The target is a Roadblock/LAMTOR2 domain-containing protein. Its binding site combines two loops and a short stretch of strand with helical surface and the C-terminal tail.

Target sequence: MASVKEVVERLAQVKGVVGSILVARDGLVVASNLSVQVQDEVVAAMVSAIGGTAVKASEMMGQGKLRNIVLEGENGKVFLTDSGIGYLGVLTAPDANIGLVRLELMETSETLKKLTAGAA

The starting binder is a nanobody (VHH): QVQLQESGGGLVQPGGSLRLSCAASGFTFKFAVMSWVRQAPGEGREWVSSILWSDGGTYYADSVKGRFTIARDNVKNTLYLLMDSLKSDDTAVYYCARYDLRTGEKSWGQGTQVTVSS

Predicted structure:
């Protein structure tokens, strides 16, 4: 049986993905597979702040429940989704397949919900 | 030790309402995903709803959306399931379940019977 940690770590094996993380909404690192040059706690604090603000913004602007956030920089992208049990995120190369990454995040989110609900 | 004790089940007519409670203790709530899971006779367990205790974020199975509400009371350490517009196929034993995000530890209550019948 796969653990939450194992499921999150496997996201970093998706083509174009260079790191993965699951952050509780209060900023606690639940699981991560990031490079040694990036401190997990710093990434988690940023993810929590960005996720929390985006959730509020989407609701206040009448856009409903947040689904995805994409941060596009010159050297890569950050994809964040609300997995139900926290913010699930991946860091990618700039040319990563957006469709594949979004699909993997959605499938991983469903797996995490099943694992934590005890019905899987 | 972890303790989860469900209550509030009973017999109710279709269209009726019930509130289930789960008294919870013996673990750190900050990291808990708390869930309601049900099991009808002869069937496997079916997830109903979950709440992330720390921030109150909720999510629901499609079969109960709009009819059921999961809630928590941080003072009484009690999980609730408010069930409205009950149907006969909601008949099941309802279990309170906990998953700890830090440890992966799972815990279950003993269940409370809900019967929806004319």
């Amino acid at each position: 049986m796969a653990s939450v940690k194992e499921v999150v770590e496997r996201l970093a094996q998706v083509k174009g993905v260079v790191g993965s993380i699951l952050v509780a909404r209060d900023g606690l690192v639940v699981a991560s597979n990031l490079s040694v040059q990036v401190q997990d706690e710093v990434v988690a604090a940023m993810v929590s702040a960005i996720g929390g603000t985006a959730v509020k913004a989407s609701e206040m602007m009448g856009q409903g429940k947040l689904r995805n956030i994409v941060l596009e920089g010159e050297n890569g992208k950050v994809f964040l989704t609300d997995s139900g049990i926290g913010y699930l995120g991946v860091l990618t190369a700039p040319d990563a397949n957006i469709g594949l990454v979004r699909l993997e995040l959605m499938e991983t989110s469903e797996t995490l919900k099943k694992l934590t609900a005890g019905a899987a | 030790q972890v303790q989860l004790q469900e209550s509030g089940g009973g017999l109710v007519q279709p269209g009726g309402s019930l509130r289930l409670s789960c008294a919870a203790s013996g673990f750190t709530f900050k990291f808990a995903v708390m869930s309601w899971v049900r099991q009808a006779p002869g069937e496997g367990r079916e997830w109903v709803s979950s709440i992330l205790w720390s921030d109150g974020g909720t999510y629901y199975a499609d079969s109960v959306k709009g009819r059921f509400t999961i809630a928590r009371d941080n003072v009484k350490n009690t999980l609730y399931l408010l069930m409205d517009s009950l149907k006969s196929d909601d008949t099941a034993v309802y279990y309170c379940a906990r998953y700890d995000l830090r440890t992966g530890e799972k815990s279950w209550g003993q269940g409370t019977q809900v019967t929806v019948s004319s």

All structures here are computed, and each mutation's effect is inferred from the modelled interface rather than measured. Numbering is sequential along each chain, not by an antibody scheme. Mutations are always in the binder and are made on the parent sequence, the best design so far, which is replaced only when a variant outperforms it.

## S50W+Y59H

In CDR2, S50 grazes target A117, while Y59 lies against target G84, I85 and K113. The S50W+Y59H variant is predicted to bind less tightly than the parent sequence. No reliable pose emerges; tryptophan may crowd the interface, or histidine may cover less surface than tyrosine.

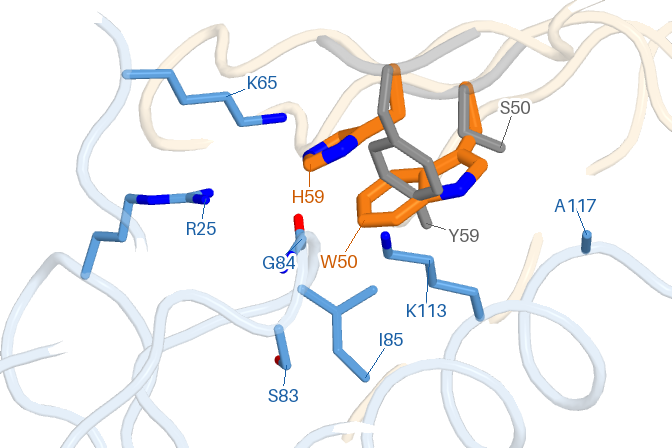
S50W+Y59H is overlaid on the parent pose near target G84, I85, K113 and A117, with old side chains gray, new ones orange and target residues blue. In every panel, a dashed line is a polar contact in that particular model; the text counts only contacts that most of the models share.

## D55N+R102Q

D55 in CDR2 forms a salt bridge with target R25, and R102 in CDR3 rests on target L28. Under D55N+R102Q, predicted affinity goes down. The new contacts are uncertain. Losing the salt bridge is a plausible cause, though R102Q may contribute.

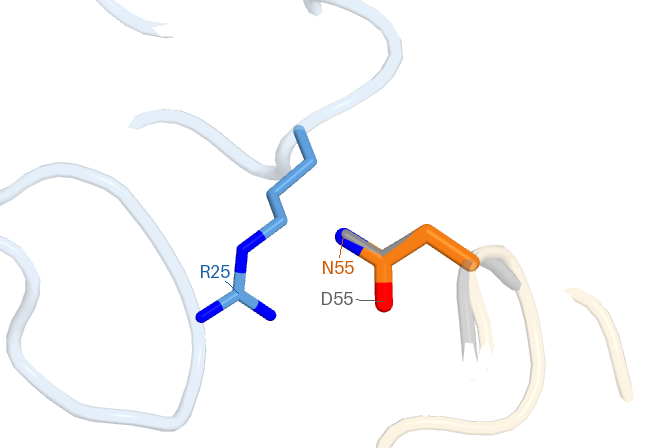
D55N is overlaid on the parent pose beside target R25.

## G57S+T103Y

G57 in CDR2 brushes target R25, while T103 in CDR3 makes no lasting contact. The G57S+T103Y variant shows poorer modelled binding. It cannot be placed with confidence, and the sparse original contacts do not explain the loss.

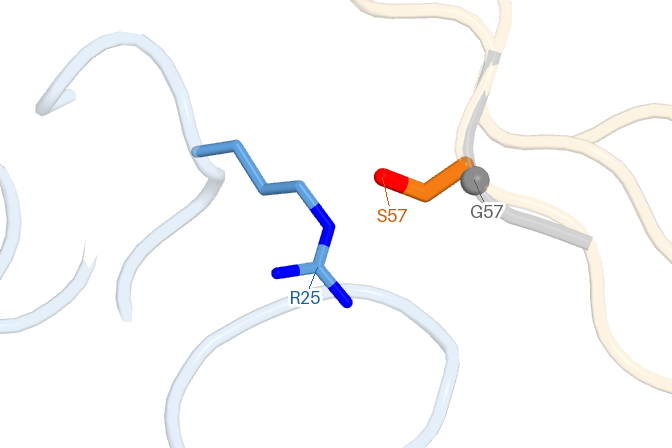
G57S is shown beside target R25.

## L52D+L101F

L52 in CDR2 sits against target I85, and L101 in CDR3 against target V30. After L52D+L101F, computed affinity is lower. The pose is unresolved, but a charge beside isoleucine is probably costly, and phenylalanine may fit poorly.

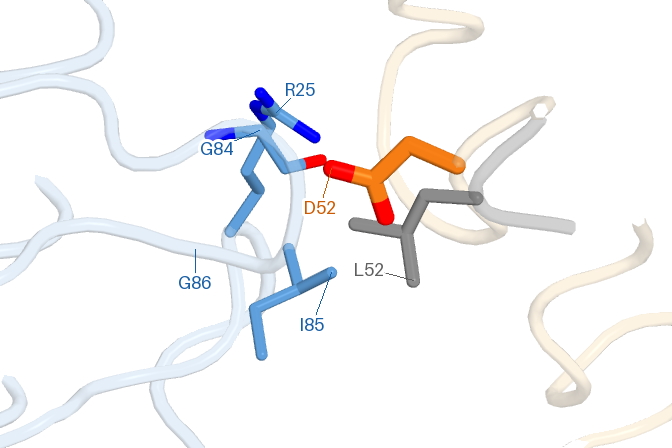
L52D is overlaid on the parent pose near target R25, G84 and I85.

## F31V

F31 in CDR1 leans on target L28. As far as binding goes, F31V is predicted to be detrimental. There is no dependable structure, but valine may be too short to replace the ring's contact.

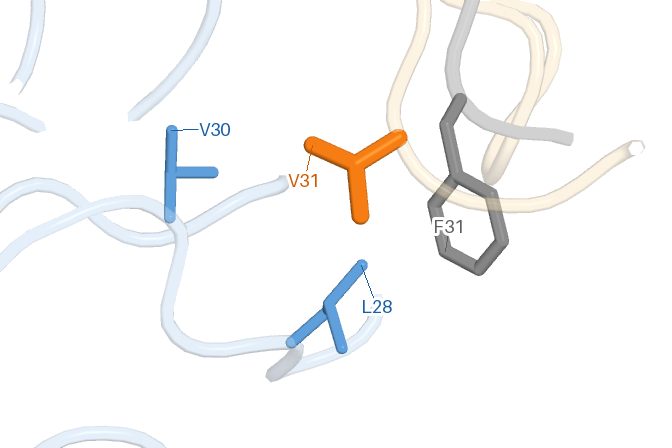
F31V is shown with target L28 and V30.

## S35L

S35 in CDR1 lightly touches target T116 and A117. The S35L variant is expected to bind less tightly than the parent sequence. Its placement is uncertain; leucine may need more room than this spot offers.

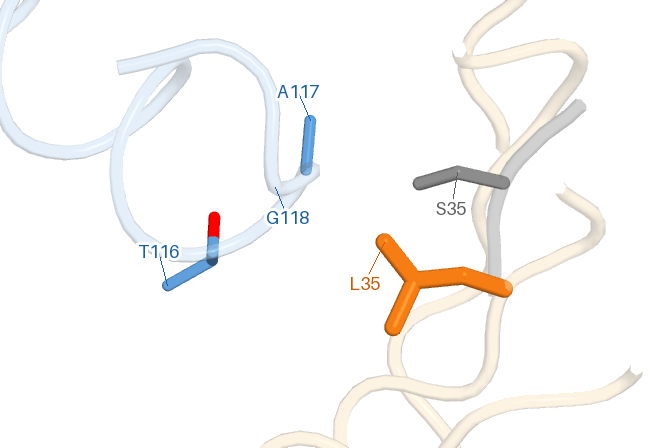
S35L is shown with target T116, A117 and G118.

## F31Y+S54Y

F31 contacts target L28, while S54 in CDR2 has no stable partner. Under F31Y+S54Y, predicted affinity goes up sharply, and this variant becomes the parent sequence.

Y31 keeps the contact with target L28 and adds packing and a hydrogen bond to target D26. Y54 covers target A24, R25 and D26 and hydrogen-bonds to the R25 backbone. Binder Y99 loses its contact with target L115. Both tyrosines plausibly suit this polar loop by pairing a broad ring with a hydroxyl, though this variant cannot divide the credit.

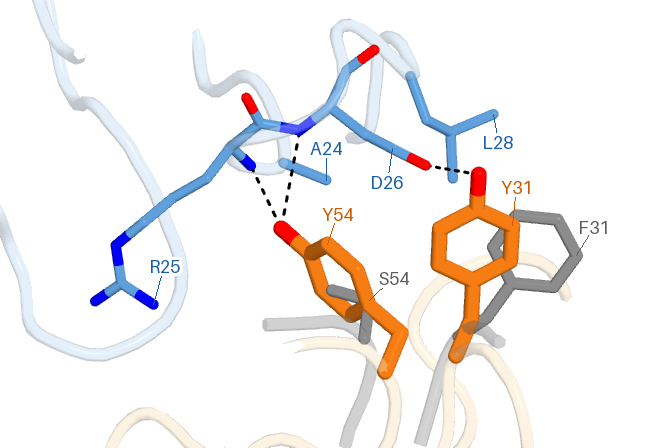
F31Y+S54Y is shown with target A24, R25, D26 and L28.

## S35R

S35 now sits snugly against target A117. The S35R variant shows much poorer predicted binding. No convincing complex forms in the model, probably because a long, charged side chain cannot fit where serine does.

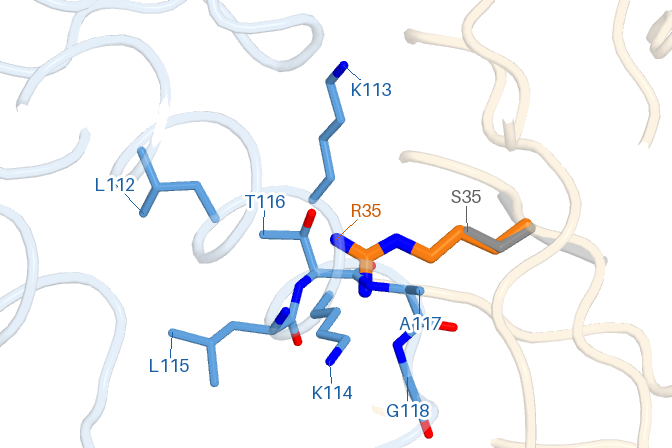
S35R is overlaid on the parent pose near target residues L112 to G118.

## L101Y+K106V

In CDR3, L101 meets target V30, and K106 skims target L115 and A120. After L101Y+K106V, computed affinity is far lower. Without a trustworthy pose, either added bulk at 101 or lost reach and charge at 106 could be responsible.

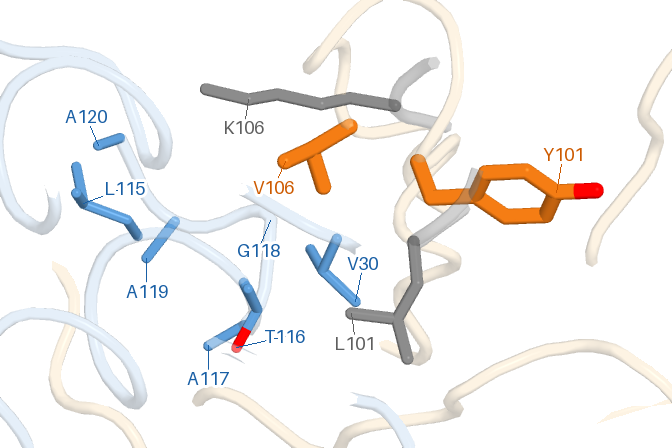
L101Y+K106V is overlaid on the parent pose near target V30 and L115 to A120.

## Y31F

Y31 touches target D26 and L28 and hydrogen-bonds to the former. For binding, Y31F is predicted to be highly detrimental. The pose becomes uncertain. Only a hydroxyl is removed, which suggests that its hydrogen bond matters greatly even with binder Y54 present.

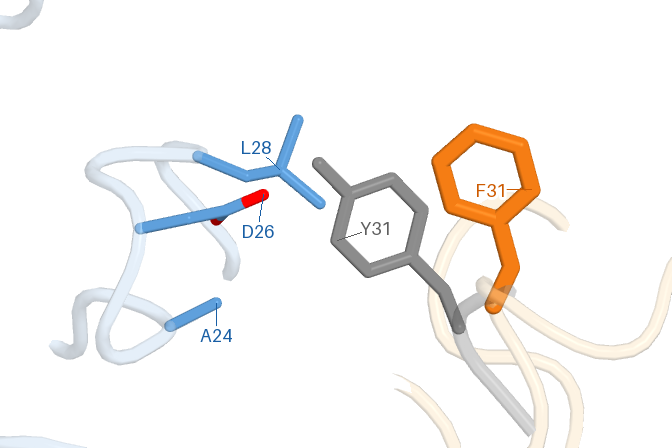
Y31F is overlaid on the parent pose near target A24, D26 and L28.

## Y99V+K106F

Y99 in CDR3 lies against target V4 and T116, while K106 has only glancing contact with target L115 and A120. The Y99V+K106F variant is predicted to bind far less tightly than the parent sequence. Its contacts cannot be assigned. Valine may leave a gap, and phenylalanine may be a poor substitute for flexible, charged lysine.

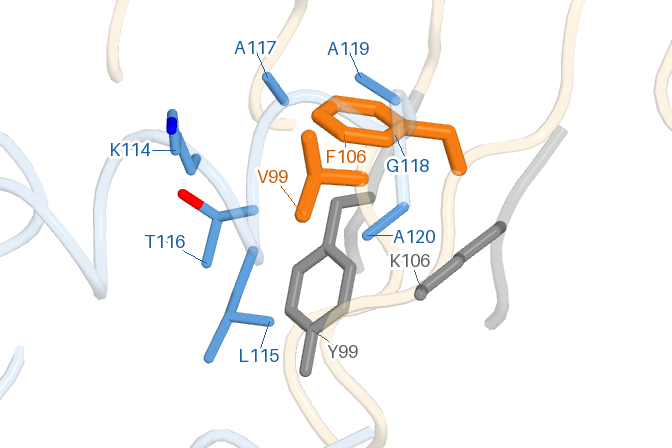
Y99V+K106F is overlaid on the parent pose near target residues K114 to A120.

## A97E

A97, at the base of CDR3, just reaches target A117 and G118. Under A97E, modelled affinity goes down steeply. No clear pose results; glutamate probably forces an unpaired charge into a confined space.

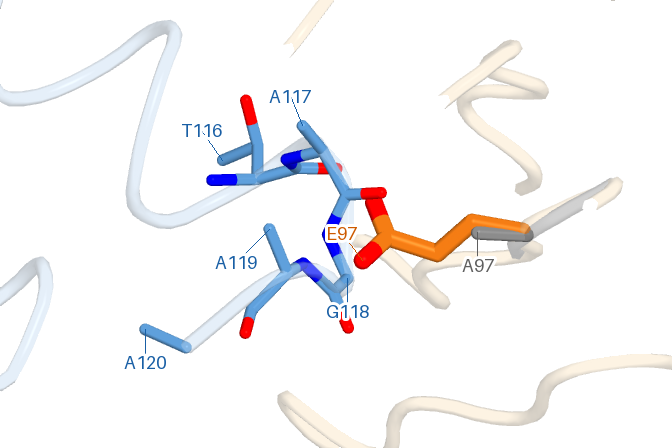
A97E is overlaid on the parent pose near target residues T116 to A120.

## K106R

K106 makes marginal contact with target L115 and A120. The K106R variant shows better predicted binding and becomes the parent sequence.

R106 hydrogen-bonds to the backbone of target L115. In the binder framework, V37 gains contact with target A117 and W47 with target K114, while binder V33 loses target T116. Arginine keeps the charge, and its longer reach and extra donors likely suit an exposed carbonyl near the helix end.

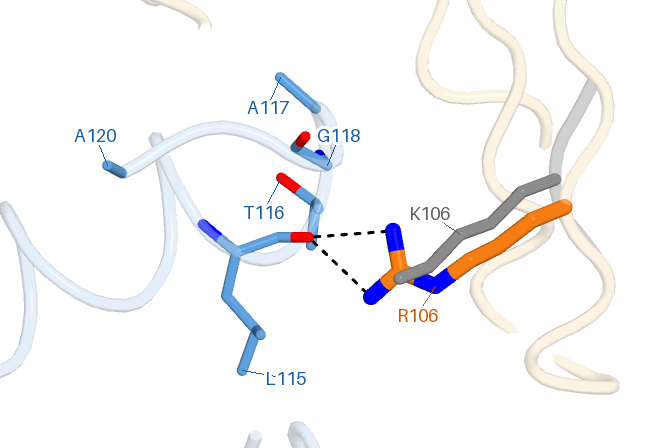
K106R is shown with target L115, T116, A117, G118 and A120.

## S35K+Y99R

S35 abuts target A117, and Y99 spans target V4 and T116. After S35K+Y99R, expected affinity is much lower. The binding geometry is unclear, but two long cations probably match these small, uncharged partners badly.

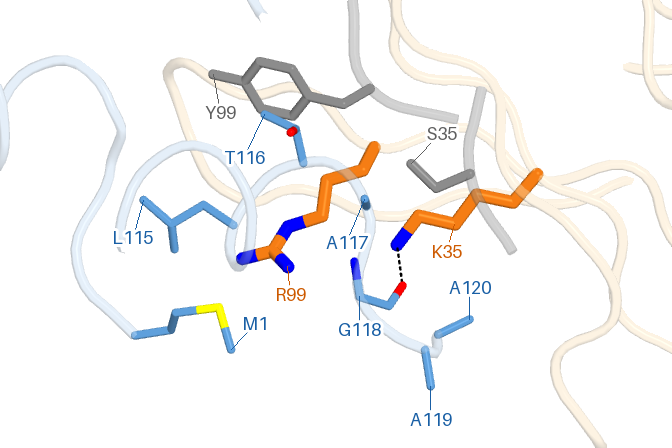
S35K+Y99R is shown with target M1 and L115 to A120.

## K30S

K30 in CDR1 only brushes target D26. As far as binding goes, K30S is computed to be strongly detrimental. S30 has no persistent contact. Binder W47 loses target K113 and K114, while binder V33 and R102 gain target T116 and L28, respectively. The direct contacts hardly explain so large a drop, though lysine may attract target D26 from a distance.

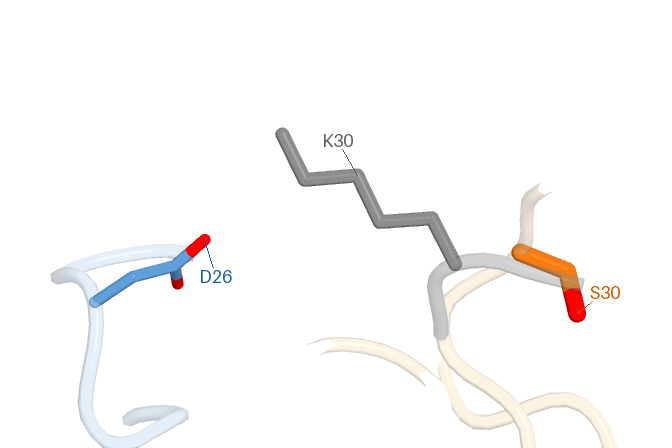
K30S is shown beside target D26.

## Y54F+R102K

Y54 covers target A24 to D26 and bonds to the target R25 backbone, while R102 grazes target L28. The Y54F+R102K variant is predicted to bind much less tightly than the parent sequence. F54 loses hold of the loop, and K102 settles on target L28. Binder Y59 trades packing on target I85 for a hydrogen bond to target R25. The missing hydroxyl is the likelier cause, although it is not tested alone.

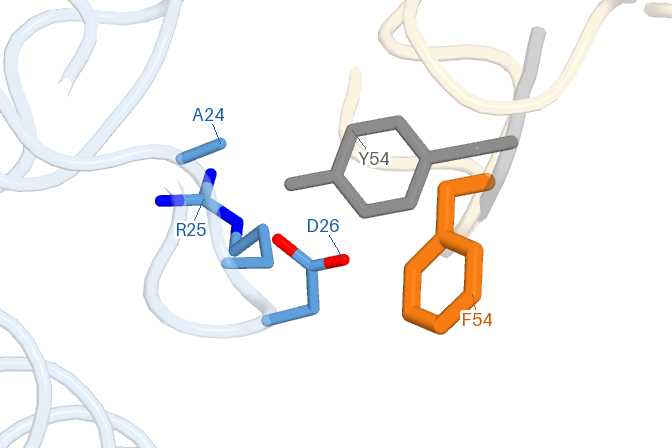
Y54F is shown with target A24, R25 and D26.

## Y99F+R106T

Y99 rests on target V4 and T116, and R106 bonds to the target L115 backbone. Under Y99F+R106T, computed affinity falls sharply. F99 keeps both contacts, but T106 has no steady partner, and binder W47 loses target K113 and K114. This points toward the lost arginine without ruling out a role for the Y99 hydroxyl.

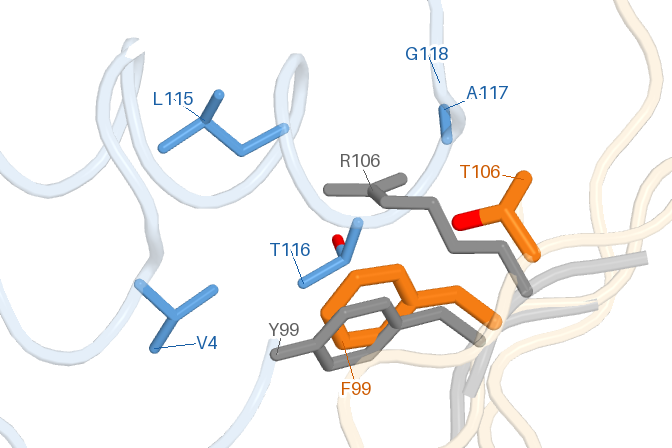
Y99F+R106T is shown with target V4 and L115 to G118.

## Y59R+L101Y

Y59 lies across target G84, I85 and K113, and L101 touches target V30. The Y59R+L101Y variant shows far poorer modelled binding. No reliable arrangement is found. Arginine may be repelled by target K113, or tyrosine may crowd target V30.

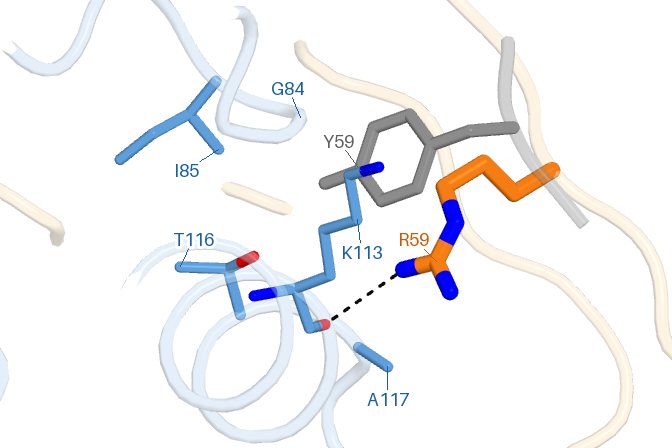
Y59R is shown with target G84, I85 and K113.

## What the target wants

The best design overall carries F31Y+S54Y+K106R, has a confidently modelled interface, and is predicted to bind far better than the start.

Its sequence: QVQLQESGGGLVQPGGSLRLSCAASGFTFKYAVMSWVRQAPGEGREWVSSILWYDGGTYYADSVKGRFTIARDNVKNTLYLLMDSLKSDDTAVYYCARYDLRTGERSWGQGTQVTVSS

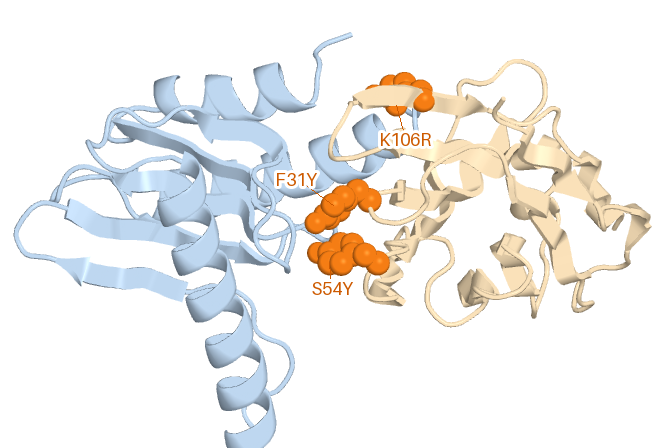
The whole final complex is shown with the target pale blue, the binder pale orange and the side chains that differ from the start as orange spheres.

At the target's A24 to L28 loop, the predictions favor rings that can also hydrogen-bond. The clearest case is binder Y31, whose hydroxyl is tested alone. Binder Y54 and the acidic D55, which both engage target R25, have support from paired mutations, and lysine is strongly preferred to serine at binder position 30.

At the target's last helix and tail, the predictions favor arginine at binder position 106 to reach the backbone, and small residues at binder positions 35 and 97 beside target A117. Framework residues V37, R45, W47 and W108 also line this region but are not varied. Binder L52, Y59, Y99 and L101 supply aliphatic and aromatic packing around target I85, V4 and V30, though each is changed only alongside another position.

The predictions argue against adding bulk or charge near target A117, placing charges on those packing positions, and removing the groups that hydrogen-bond to the target's loop and helix end.